Scientist: The target is the J domain of the chaperone DnaJ from Thermotoga sp.: DYYEILGVPRDATQEEIKRAYKRLVKEWHPDRHPENRKEAEQRFKEIQEAYEVLSDPQKRAMYDRFG

The starting minibinder is: SIEARVEALKAEARALLREVKRAIKEAPISPEARAEYESEREDYKRVIENIDGFDLEMQANLLTAYIALSKWSIDDLEEAQ

In silico complex, binder last:
Amino acid sequence: DYYEILGVPRDATQEEIKRAYKRLVKEWHPDRHPENRKEAEQRFKEIQEAYEVLSDPQKRAMYDRFG
Amino acid sequence: SIEARVEALKAEARALLREVKRAIKEAPISPEARAEYESEREDYKRVIENIDGFDLEMQANLLTAYIALSKWSIDDLEEAQ
């Protein structure tokens, strides 16, 4: 669930989504997780995917209906 | 190709770092706010300078993210003008 990946509620505003993404990108940079680098890379990719859908109002509407 | 896409993303990221630097210099913001933007920009610069240690897919993901962060900094700073 993309909302769970970004840690925001289902009714999050675009500003809340942006803020969550900014925090998570910095937190999950792979160099911050040297003991779990591959897992951090996977988490980063998931965060990116969630943001690409939820930050676009049209993609978000489609995700909320069918996803 | 992924190689061409990564090279384009690197060029864009580097150009945006220059734009962020200019925007920080020109914005009528407090010294404390200026220091925070400069610190963030230095962090972004460090990510980009060390990008070649990742495979190309991860390079594209990181560059895309930091391009977005740089654009938001520019937007915030230009709105302060």

All structures are computed, and each change in binding reflects a model's assessment of the interface rather than a measurement.

What does L62F/Y66L, in the binder's third helix, do?

Colleague: Predicted binding is much weaker. Phenylalanine at 62 keeps the contact with target F44 and adds P30, but leucine at 66 loses the tyrosine's hold on target V25 and H29. The shorter side chain may leave that patch uncovered, though either substitution could be responsible.

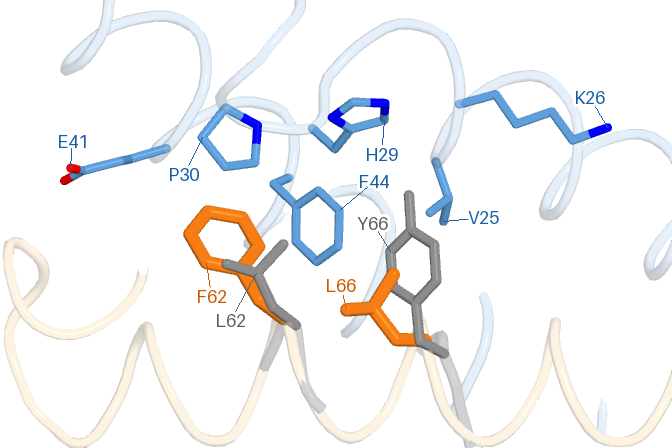
L62F/Y66L near target V25, H29, P30 and F44, with old side chains gray, new ones orange and target residues blue. In every panel, a dashed line is a polar contact in that particular model; the discussion ignores those that don't recur across predictions.

Scientist: What about M58D/L62S, in the same helix?

Colleague: The modelled interaction gets far weaker. Binder M58 lies against target P30, E41 and F44, and binder L62 also meets F44. Serine only grazes that ring, while aspartate puts a negative charge beside target E41. Lost hydrophobic cover and charge repulsion probably both contribute.

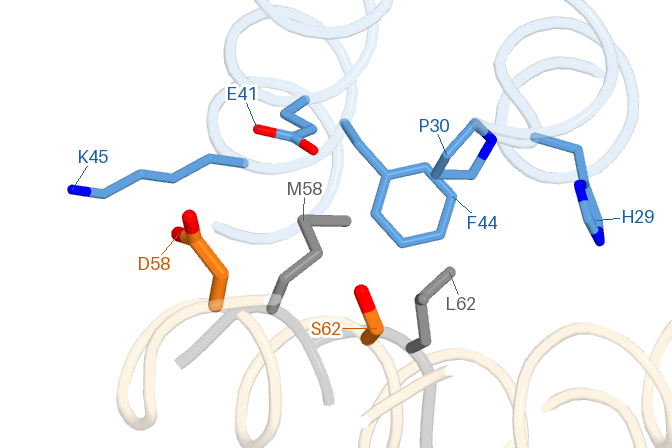
M58D/L62S with target P30, E41 and F44.

Scientist: How does A65M/L69Q fare, further along that helix?

Colleague: Predicted affinity is much lower. Methionine meets the same target residues as alanine, V25 and F44, so its bulk brings no new partner. Glutamine loses the leucine's contact with target K22, and binder E40 loses its salt bridges to target K22 and K26. Crowding at 65 or polarity at 69 could be unsettling the fit.

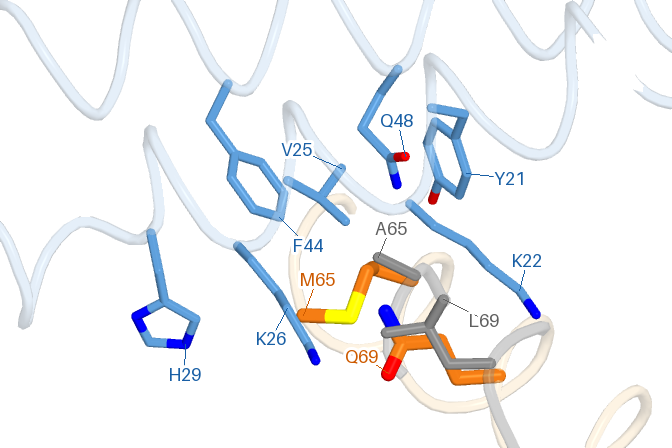
A65M/L69Q with target K22, V25, K26 and F44.

Scientist: And F54K, in the loop before the third helix?

Colleague: That substitution alone makes predicted binding much weaker. The phenylalanine rests against target H29, P30 and R37, whereas lysine finds no lasting partner. Binder E57 also loses its salt bridge to target K45. The ring seems to anchor this end of the interface, where a positive charge near target R37 is likely a poor replacement.

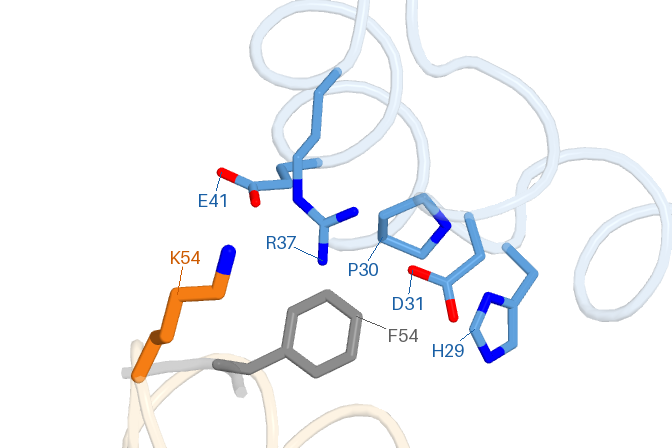
F54K with target H29, P30 and R37.

Scientist: What happens with A68T, in the third helix?

Colleague: The modelled interaction gets stronger. Alanine has no consistent contact here, but threonine reaches target Y21. Its slightly larger, branched side chain plausibly fills a gap beside the aromatic ring. This mutant becomes the current lead, so A68T carries forward.

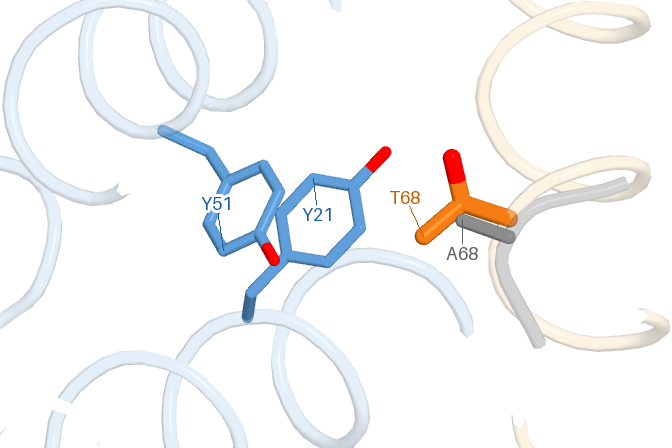
A68T with target Y21 and Y51.

Scientist: On that background, what does A65W/W72Q do to the same helix?

Colleague: Predicted binding is far weaker. The model finds no reliable placement for the binder, so the new contacts can't be read. In the current lead, A65 sits against target V25 and F44, and W72 spans target K18, Y21, K22 and Y51. The pair may overfill a tight spot while removing a broad aromatic contact.

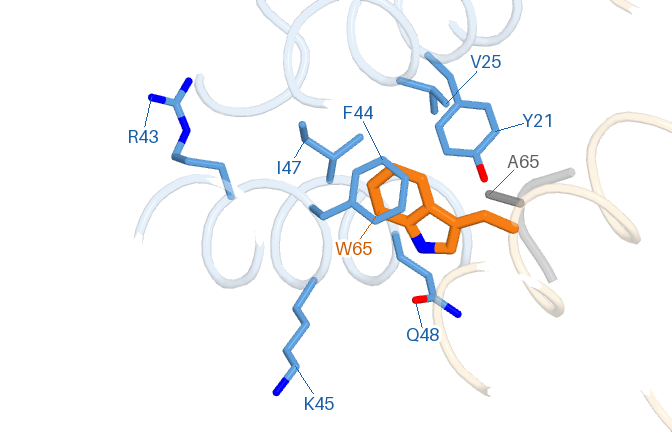
A65W with target Y21, V25, F44 and Q48.

Scientist: How about D43E/I51V, in the second helix?

Colleague: Predicted affinity is higher. Aspartate at 43 has no stable partner, whereas glutamate, one carbon longer, forms a salt bridge with target K26. Neither residue at 51 engages the target steadily, and binder Y66 loses its contact with target H29. The extra reach is a likely explanation, although no mutant separates the substitutions. Both join A68T in the current lead.

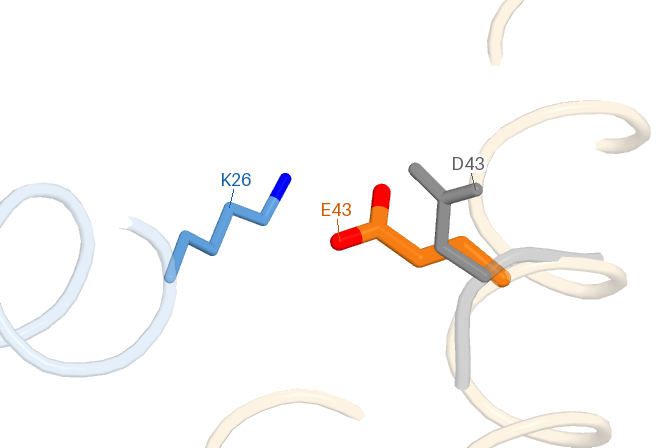
D43E with target K26.

Scientist: What comes of E40L/A65G, in the second and third helices?

Colleague: It gives a much weaker modelled interaction. Leucine cannot make the glutamate's salt bridges to target K22 and K26, and the bridge from binder E43 goes too. Glycine gives up the alanine's contacts with target V25 and F44, and it also tends to loosen helices. Either loss could matter.

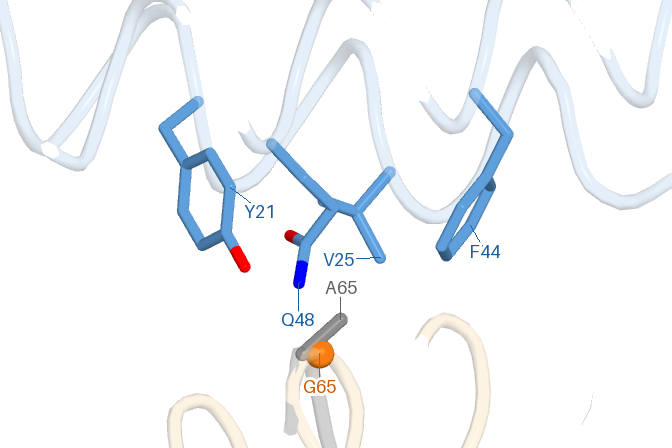
A65G with target Y21, V25, F44 and Q48.

Scientist: Back in the loop, what does F54I do?

Colleague: Predicted binding is weaker than for the current lead. Isoleucine is hydrophobic, yet it maintains none of the ring's contacts with target H29, P30 and R37. That suggests the site needs the reach and flat face of phenylalanine as well as its nonpolar character.

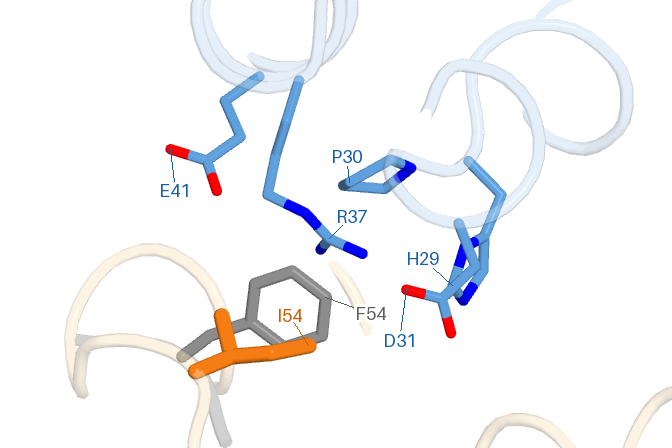
F54I with target H29, P30 and R37.

Scientist: And E40I/L69M, across the two helices?

Colleague: This mutant has lower predicted affinity. Methionine preserves the leucine's contacts with target K22 and V25, but isoleucine forfeits the salt bridges to target K22 and K26. Binder E43 also loses its bridge, and binder T68 slips off target Y21. The missing charge pairs look the likelier cause, though methionine may contribute.

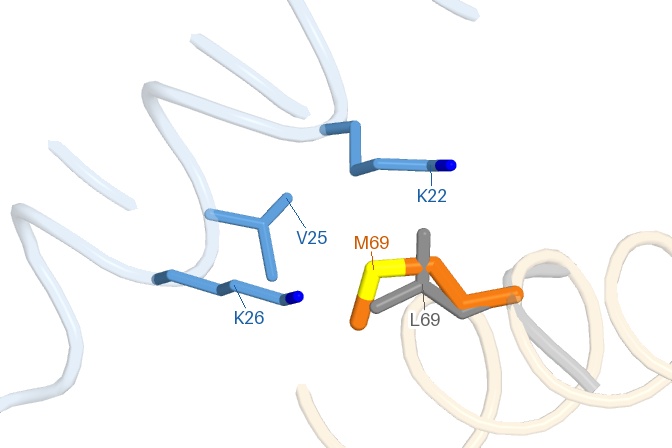
L69M with target K22, V25 and K26.

Scientist: What about F54D/L62I, in the loop and third helix?

Colleague: The modelled interaction gets weaker. Isoleucine at 62 retains target H29 and F44 and adds P30, and binder N61 gains a backbone hydrogen bond with target Q48. However, aspartate at 54 loses the ring's contacts, and binder E57 parts from target K45. This fits the other replacements at 54, none of which holds that patch.

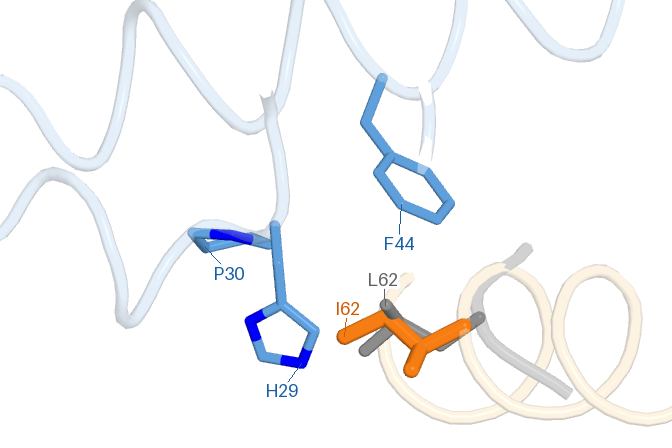
L62I with target H29, P30 and F44.

Scientist: How does A65M/L69F, in the third helix, compare with the current lead?

Colleague: Its predicted binding is much weaker. Both positions keep their partners, and phenylalanine also reaches target K26. Yet binder E40 and E43 both lose their bridges to that lysine, and binder V47 leaves target H29. The larger side chains may gain local contact at the expense of the second helix.

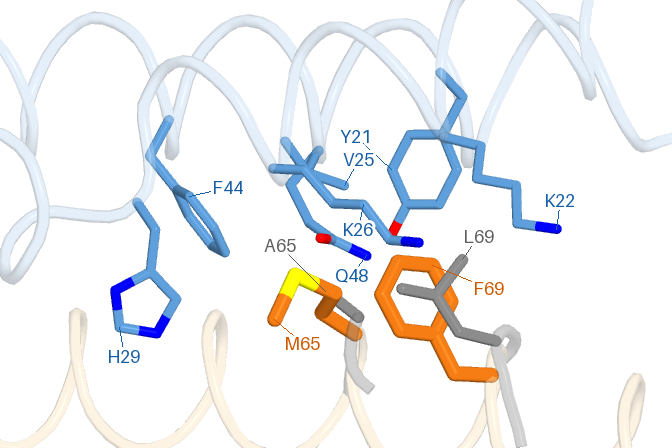
A65M/L69F with target K22, V25, K26 and F44.

Scientist: What is the result for L62E/Y66T, also in that helix?

Colleague: Predicted affinity is far lower. Glutamate hydrogen-bonds to target H29 but abandons the leucine's contact with target F44. Threonine loses even the tyrosine's light touch on target V25, K26 and H29. A hydrogen bond probably cannot repay the cost of putting a charge in this largely nonpolar area and shrinking its neighbour.

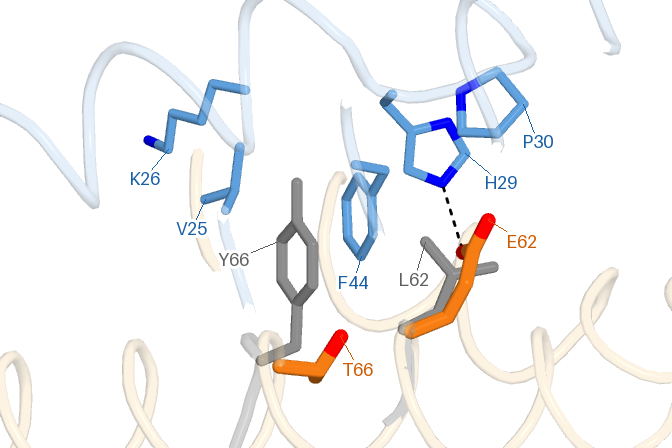
L62E/Y66T with target V25, K26, H29 and F44.

Scientist: And E57K/L69A, along the same helix?

Colleague: The modelled interaction becomes much weaker. Reversing the charge at 57 replaces a salt bridge to target K45 with a glancing contact between lysines. Alanine at 69 appears too short to reach target K22 and V25 as leucine does. Their separate costs are unknown.

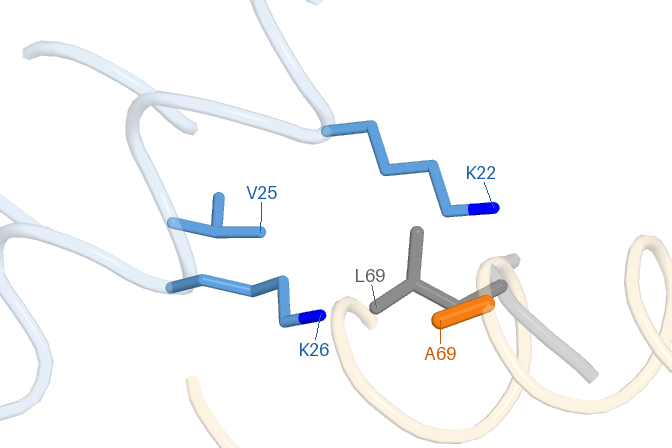
L69A with target K22, V25 and K26.

Scientist: What does V47S/N61W do, in the second and third helices?

Colleague: Predicted binding is weaker. Asparagine at 61 contacts target F44, and tryptophan extends that to K45, Q48 and E49. Meanwhile, binder E57 loses its bridge to target K45, and serine only brushes target H29, where valine sits snugly. Those losses may outweigh the ring's wider coverage.

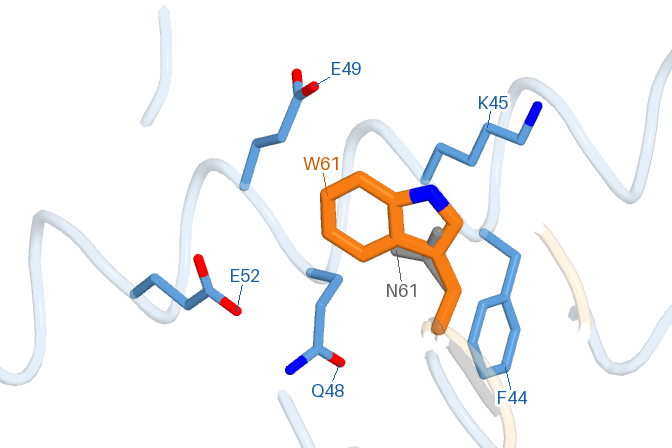
N61W with target F44, K45, Q48 and E49.

Scientist: How about G53Q, at the end of the second helix?

Colleague: Predicted affinity is essentially unchanged. Glycine has no regular partner, while glutamine hydrogen-bonds to target D31 and R37, and binder D55 no longer sits near the like charge of target E41. These contacts don't explain the lack of gain. The current lead stays as it is.

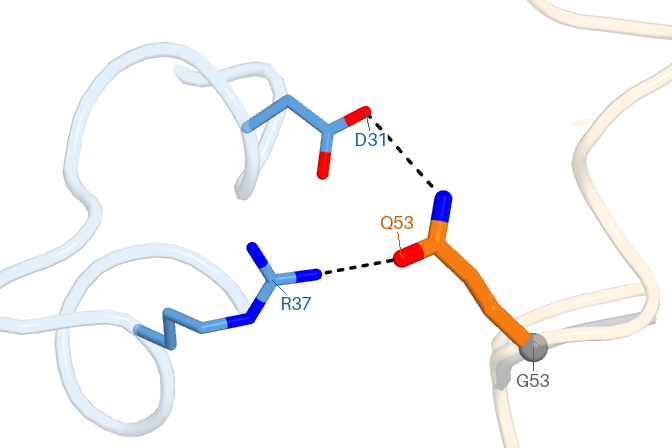
G53Q with target D31 and R37.

Scientist: Which design comes out best overall?

Colleague: The D43E/I51V/A68T mutant, with a confidently modelled interface and much stronger predicted binding than the start: SIEARVEALKAEARALLREVKRAIKEAPISPEARAEYESEREEYKRVIENVDGFDLEMQANLLTAYITLSKWSIDDLEEAQ

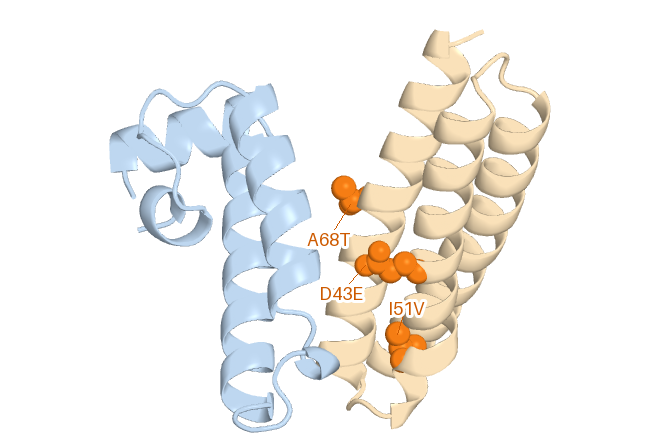
The final complex, with the target pale blue, the binder pale orange and the side chains from D43E/I51V/A68T as orange spheres.

Scientist: So what does this target want from a binder?

Colleague: The predictions favor a closely fitted hydrophobic centre with an aromatic residue at each end. Binder F54 covers target H29, P30 and R37, while binder W72 covers target K18, Y21, K22 and Y51. Between them, binder V47, M58, L62, A65 and L69 meet the surface around target V25, H29 and F44. Alanine appears the best size tried at 65, and threonine at 68 adds contact with target Y21.

Around that centre, the predictions favor glutamates that reach the target's lysines: binder E40 for K22 and K26, binder E43 for K26, and binder E57 for K45. They argue against removing those charges or the aromatic rings, adding bulk at 65, making the centre polar, or placing another acid beside target E41. Most of these preferences are inferred from paired substitutions, so the clearest support is for phenylalanine at 54 and threonine at 68.